Replacements in an antibody Fv against a Weeksellaceae PepSY domain protein

The target is a PepSY domain-containing protein from Weeksellaceae, possibly a single domain of it. Every structure and outcome here is computed, and none rests on a binding measurement.

Target: MITKEQALENVKKYLEERKRNYIRIAKVDEIKLKENTKVPYPFSKYYEKEKNMYNVYYDVERGYDEIPYFVYIDAETGEVLFTMTEHGYAEDWED

Starting design: VH: EVQLVESGGGLVKPGGSLKLSCAASGFTSKKFLYSWVRQTPEKRLEWVATIISNGKKDYYPDSVKGRFTISRDNAKNSLYLQMSSLRSEDTAMYYCARHDFPPDTSFYMAYWGQGTSVTVSS VL: EIVLTQSPALMAASPGEKVTITCSVSLSLEFAFFFWYQQKSETSPKPWIYGASNLASGVPVRFSGSGSGTSYSLTISSMEAEDAATYYCQQQYAFRETFGGGTKLEIK

Numbering runs sequentially along each chain. The starting Fv sits across several target loops and the strands beside them. Light Phe31 and Phe33 lie on either side of target Met84, light Glu30 pairs with target Lys34, and heavy CDR-H3 meets target His87 and Asp92. Heavy CDR-H2 reaches target Phe43 and Tyr47. Each trial is made on the working design, the best so far, and compared with it.

Trial 1. Heavy Gly55 to Lys changes a CDR-H2 residue with no lasting target contact. The variant is predicted to be affinity-enhancing and becomes the working design. The lysine hydrogen-bonds to the backbone of target Pro42, and heavy Lys31 gains a salt bridge to target Asp95, though three heavy residues each lose a contact. The long side chain probably helps by spanning a gap that glycine cannot.

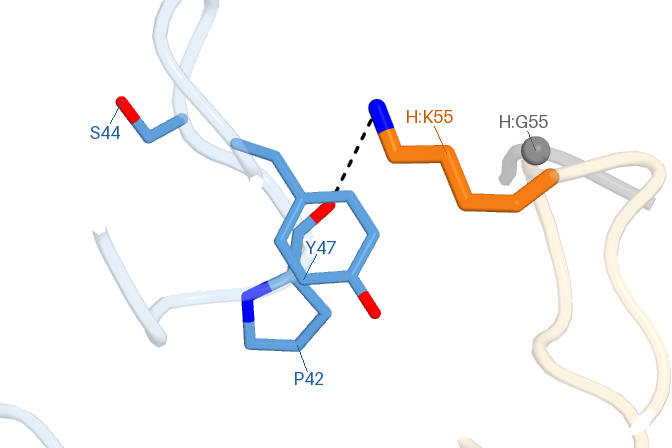
Heavy Gly55 to Lys near target Pro42, Ser44 and Tyr47, with the old binder laid onto the new pose (old side chain gray, new orange, target blue). Each close-up shows one of several predicted models, with close polar atoms joined by dashes; the text follows the consensus of the predictions, so the two can differ.

Trial 2. Heavy Lys57 to Tyr is combined with light Phe33 to Asn. The lysine forms a salt bridge with target Glu48, while the CDR-L1 phenylalanine rests against target Met84 and Glu86 through Tyr89. The variant's modelled grip is far looser, and the working design stays. No reliable pose emerges. Losing either the charge pair or the broad ring contact could be responsible.

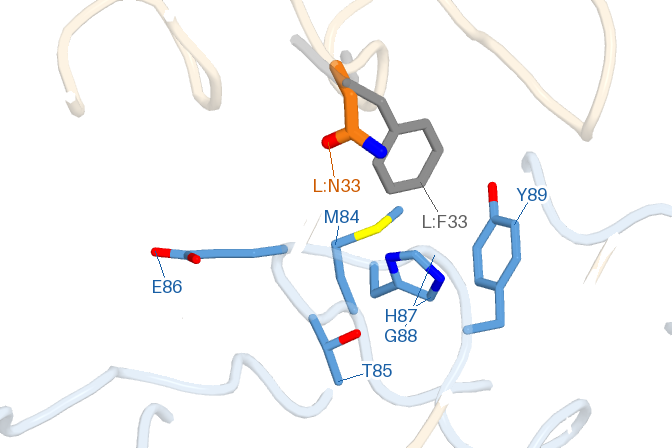
Light Phe33 to Asn beside target Met84 through Tyr89.

Trial 3. Heavy Phe101 to Arg comes with light Phe33 to Ser. The first ring, in CDR-H3, touches target Phe43, and the second covers the patch around target His87. Together the replacements are predicted to loosen binding greatly and are dropped. The complex cannot be placed with confidence, and neither lost ring can be blamed separately.

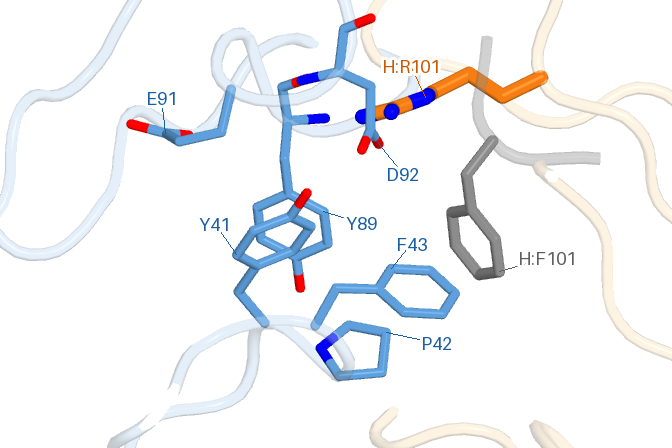
Heavy Phe101 to Arg near target Phe43, Tyr89 and Asp92, with the variant laid onto the earlier pose.

Trial 4. Heavy Ser53 to Thr alters a residue that grazes target Phe43, and light Phe33 to Leu again alters the ring beside target His87. The pair is computed to be affinity-lowering and is not kept. Its pose is uncertain. Leucine remains hydrophobic but may not substitute for a flat ring, although the threonine could also contribute.

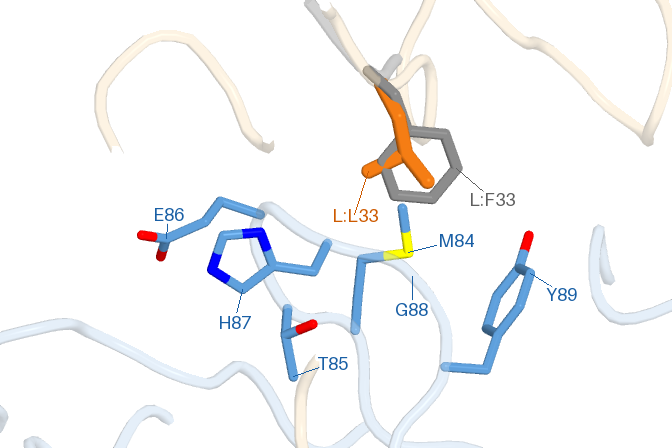
Light Phe33 to Leu beside target Met84 through Tyr89.

Trial 5. Light Ala32 to Leu enlarges a CDR-L1 residue that only brushes target Met84. The predicted grip is far looser, so alanine stays. There is no trustworthy pose to inspect, but a bulky side chain between light Phe31 and Phe33 may crowd the interface or distort the loop.

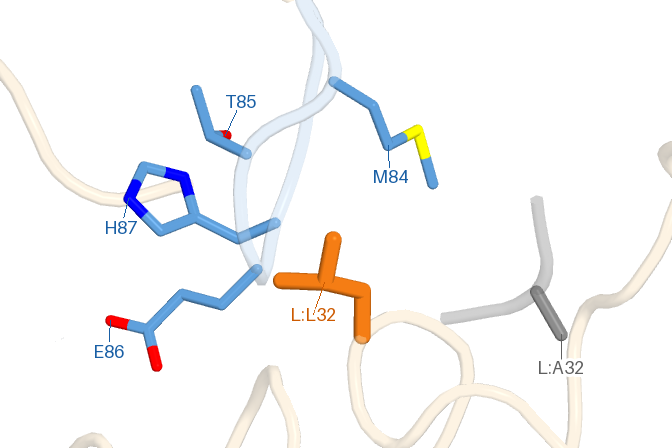
Light Ala32 to Leu near target Met84 through His87, with the variant laid onto the earlier pose.

Trial 6. Light Asn54 to Tyr replaces a CDR-L2 residue that hydrogen-bonds to target Glu86. Built into the working design, it is predicted to tighten binding greatly and is carried forward. The tyrosine lies against target Ile67, and light Phe35 now meets target His87. Covering a hydrophobic strand residue is probably worth more than the former hydrogen bond, for which water could compete.

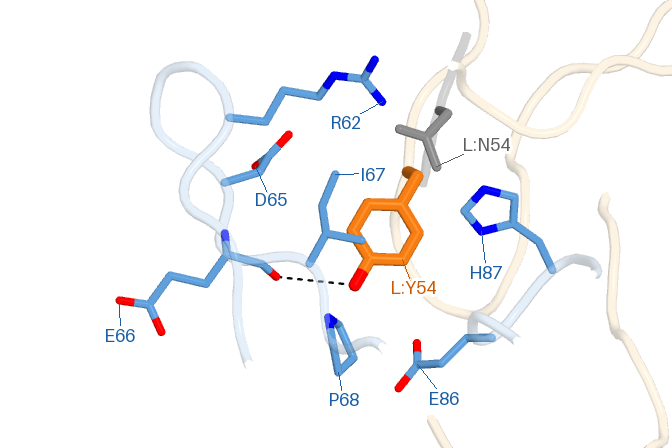
Light Asn54 to Tyr near target Asp65, Ile67 and Glu86.

Trial 7. Heavy Phe101 to Met accompanies heavy Ser106 to Val. The phenylalanine now contacts target Pro42, Phe43 and Tyr89, while the serine just reaches target Arg62. The variant is predicted to be affinity-lowering and is set aside. Methionine keeps the two aromatic partners but loses the proline. Valine leans on the arginine, and heavy Thr105 gains a backbone hydrogen bond to target Tyr69. These gains apparently fall short, though the two replacements cannot be judged separately.

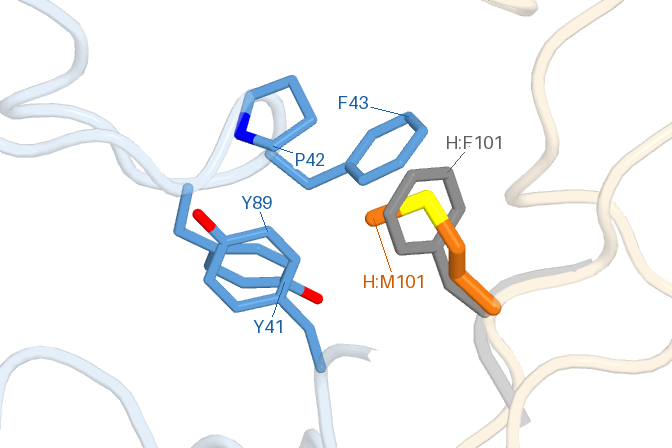
Heavy Phe101 to Met near target Tyr41, Pro42, Phe43 and Tyr89.

Trial 8. Light Phe33 to Trp is paired with light Gly51 to Thr. The ring spans target Met84 to Tyr89, and the CDR-L2 glycine skims target Glu86 and His87. The computed grip is far looser, and both are discarded. No dependable pose results. Each adds bulk against the same target loop, so crowding is plausible.

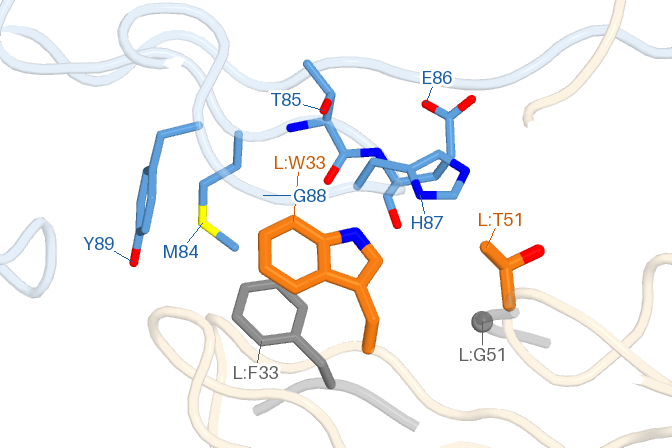
Light Phe33 to Trp and light Gly51 to Thr beside target Met84 through Tyr89.

Trial 9. Light Phe33 to Leu is now tried alone, replacing the ring that touches target Met84 and Glu86 through Tyr89. It is predicted to loosen binding, and phenylalanine stays. Leucine retains target Met84, His87 and Gly88 but misses Glu86 and Tyr89, and light Phe35 leaves target His87. New heavy-chain contacts do not compensate. The patch seems to suit the size and flatness of phenylalanine, consistent with the earlier variants here.

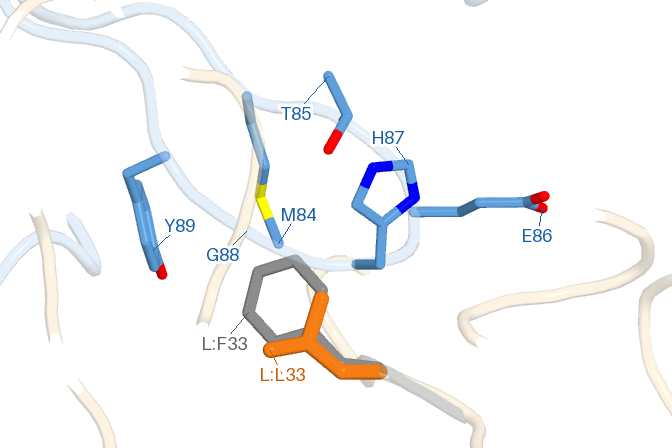
Light Phe33 to Leu beside target Met84 through Tyr89.

Trial 10. Heavy Tyr108 to Asp replaces a CDR-H3 residue lying against target His87 and Gly88. The variant is modelled as affinity-lowering and is not adopted. Aspartate makes no persistent contact, and light Phe33 loses target Glu86. The ring's coverage of this loop is the likely missing contribution.

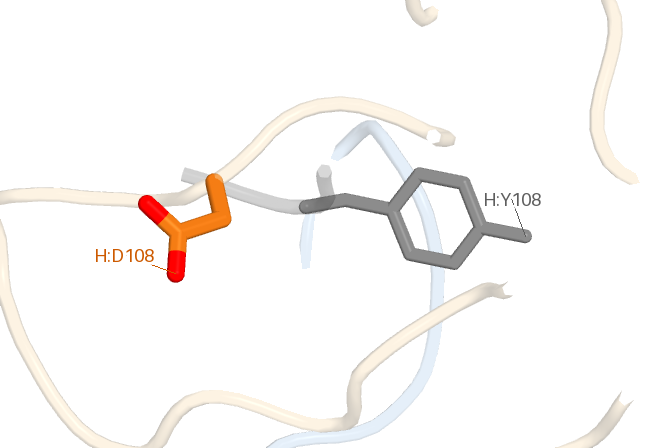
Heavy Tyr108 to Asp, with the old binder laid onto the new pose and no target residue near enough to draw.

Trial 11. Light Glu30 to Asp shortens a CDR-L1 side chain that forms a salt bridge with target Lys34 and a hydrogen bond with target Tyr72. The expected grip is far looser, so glutamate is retained. The pose is unreliable. Since the charge is unchanged, reach probably matters: one methylene fewer may prevent contact with both partners.

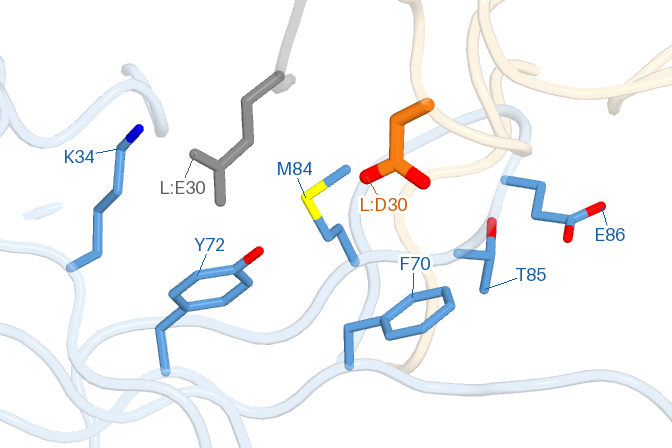
Light Glu30 to Asp near target Lys34 and Tyr72, with the variant laid onto the earlier pose.

Trial 12. Heavy Lys55 to Pro comes with light Phe95 to Glu. The lysine here only grazes target Pro42, Ser44 and Tyr47, while the CDR-L3 ring rests on target Pro42 and Tyr47. The combination is predicted to loosen binding and is dropped. Proline holds no contact, and glutamate sits close to the like charge of target Glu48. Heavy Ile52 and Tyr59 gain contacts, while heavy Asn54 and light Phe35 lose them. Repulsion and lost packing may both contribute.

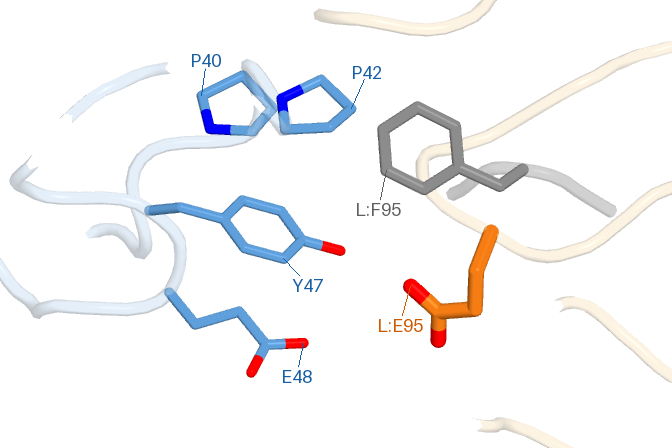
Light Phe95 to Glu near target Pro40, Pro42, Tyr47 and Glu48.

Trial 13. Heavy Phe101 to Lys is made with heavy Ser106 to Glu. The ring contacts target Pro42, Phe43 and Tyr89, and the serine lightly touches target Arg62. The variant is computed to be affinity-enhancing and becomes the working design. The lysine merely brushes target Asp92, but the glutamate forms salt bridges with target Arg20 and Arg62 and a backbone hydrogen bond with target Glu91. Heavy Tyr108 also pairs its backbone with target Tyr89. Matching two arginines with an acid is a plausible source of the gain, but neither replacement is tested alone.

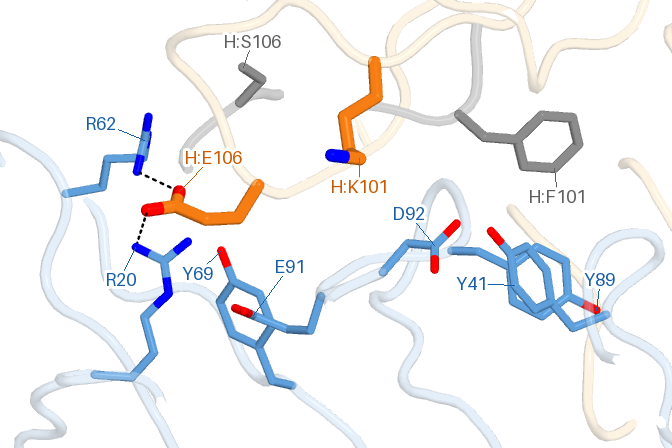
Heavy Ser106 to Glu and heavy Phe101 to Lys near target Arg20, Arg62, Glu91 and Asp92.

Trial 14. Heavy Phe32 to Tyr adds a hydroxyl to a CDR-H1 ring in slight contact with target Phe43. The modelled grip is far looser, and the replacement is not kept. Tyrosine has no stable target partner. Heavy Lys101 gains target Trp93, but heavy Lys31 loses its salt bridge to target Asp92 and heavy Lys55 leaves target Tyr47. The hydroxyl may disturb the loop that positions heavy Lys31.

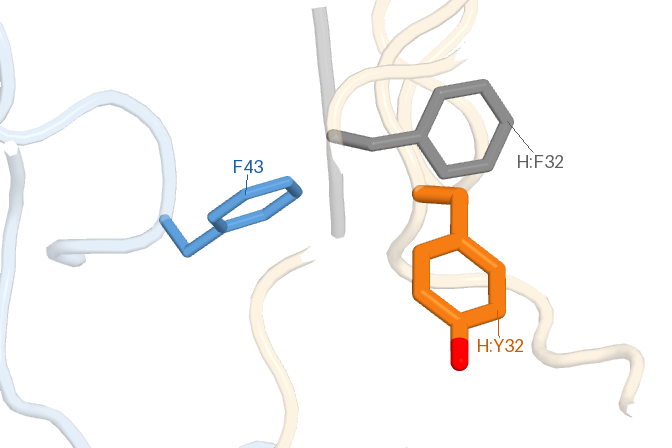
Heavy Phe32 to Tyr near target Phe43.

Trial 15. Heavy Tyr108 to Gly strips a residue that now lies against target Tyr89 and pairs with its backbone. This is predicted to loosen binding greatly, and tyrosine stays. The pose shifts, and glycine makes a backbone hydrogen bond to target His87. The links from heavy Lys31, Lys55 and Glu106 to target Asp92, Pro42 and Arg62, respectively, disappear. As with aspartate, removing the ring probably costs packing, and glycine may also make CDR-H3 more flexible.

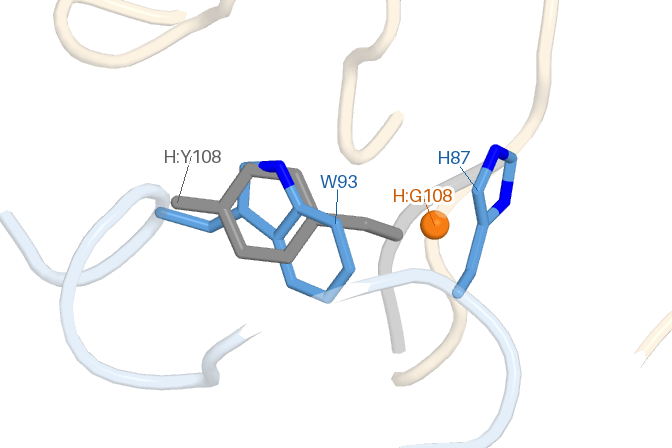
Heavy Tyr108 to Gly near target His87 and Trp93, with the old binder laid onto the new pose.

Trial 16. Heavy Lys31 to Arg changes a CDR-H1 residue that touches target Phe43 and forms salt bridges with target Asp92 and Asp95. The variant is predicted to be strongly affinity-lowering and is discarded. Arginine contacts target Phe43, Glu94 and Asp95 but makes neither salt bridge, and heavy Phe107 loses target Ala90. Lysine's compact amine seems to fit the two acids better than a broad guanidinium group.

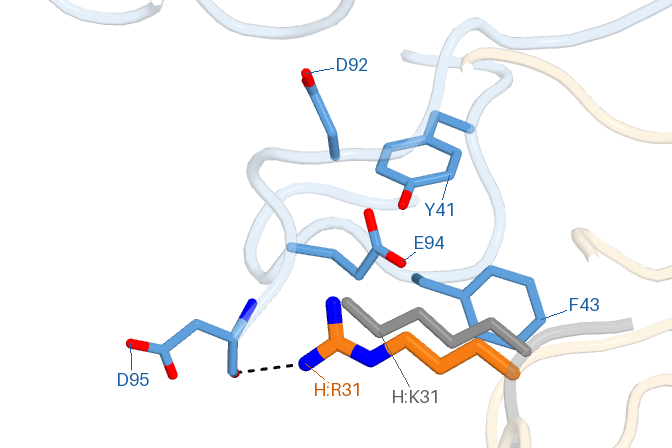
Heavy Lys31 to Arg near target Phe43, Asp92, Glu94 and Asp95.

Trial 17. Heavy Tyr59 to Glu replaces a CDR-H2 hydrogen-bond partner of target Tyr47. The computed grip is looser, so the working design stands. Glutamate finds no regular partner, and heavy Lys55, heavy Tyr108 and light Glu30 each lose a contact. The missing hydrogen bond probably matters, though it does not explain the distant losses.

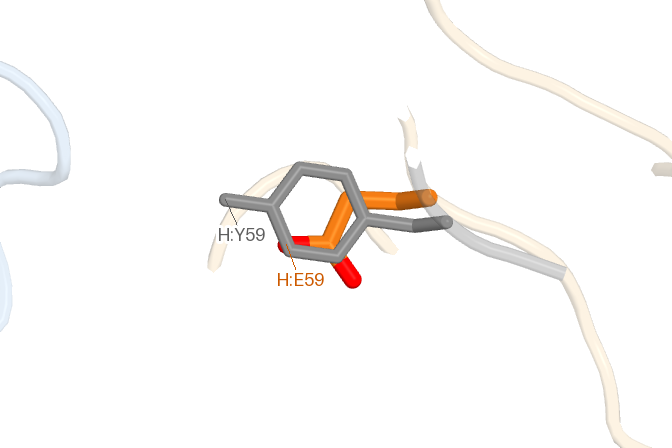
Heavy Tyr59 to Glu, with the old binder laid onto the new pose and no target residue within drawing range.

Trial 18. Heavy Lys31 to Arg is combined with light Tyr54 to Asn. The lysine bridges target Asp92 and Asp95, and the tyrosine covers target Asp65 and Ile67. The pair is predicted to loosen binding greatly and is not kept. No credible pose remains. The result agrees with trials 6 and 16, which favor the existing residue at each position.

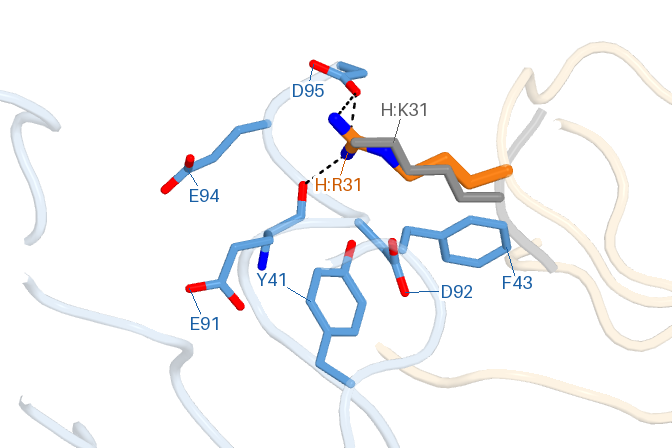
Heavy Lys31 to Arg near target Phe43, Asp92, Glu94 and Asp95.

The best design overall is the one from trial 13. It carries heavy Gly55 to Lys, Phe101 to Lys and Ser106 to Glu, plus light Asn54 to Tyr. It is predicted to bind far better than the start, with a confidently modelled interface.

Final design: VH: EVQLVESGGGLVKPGGSLKLSCAASGFTSKKFLYSWVRQTPEKRLEWVATIISNKKKDYYPDSVKGRFTISRDNAKNSLYLQMSSLRSEDTAMYYCARHDKPPDTEFYMAYWGQGTSVTVSS VL: EIVLTQSPALMAASPGEKVTITCSVSLSLEFAFFFWYQQKSETSPKPWIYGASYLASGVPVRFSGSGSGTSYSLTISSMEAEDAATYYCQQQYAFRETFGGGTKLEIK

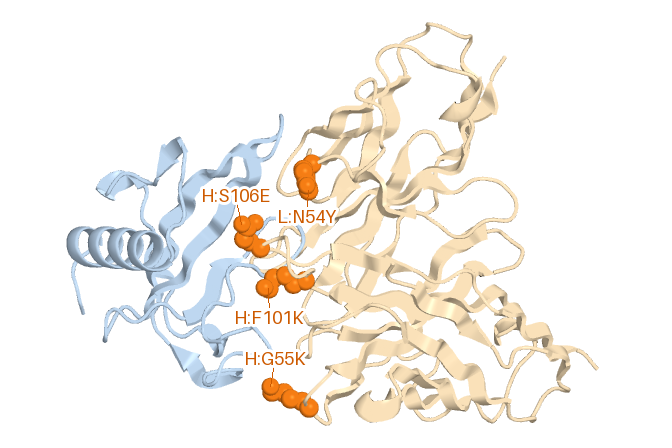
The final complex, with the target pale blue, the binder pale orange and side chains that differ from the start as orange spheres.

For this target, the predictions favor aromatic coverage of the stretch from target Met84 to Tyr89, by light Phe33 and heavy Tyr108, and a tyrosine at light 54 over target Ile67. Light Phe31 and heavy Phe107 also make broad contacts, but are untested. Around these rings, the predictions favor charges of the right shape and reach: light Glu30 for target Lys34, heavy Lys31 for target Asp92 and Asp95, and probably heavy Glu106 for target Arg20 and Arg62. The target loop from Pro42 to Tyr47 suits heavy Lys55 and Tyr59, and probably light Phe95. The predictions disfavor extra bulk at light 32, a hydroxyl on heavy Phe32 and, less certainly, an acid beside target Glu48. Even swaps that preserve charge, such as light Glu30 to Asp or heavy Lys31 to Arg, are predicted to be costly.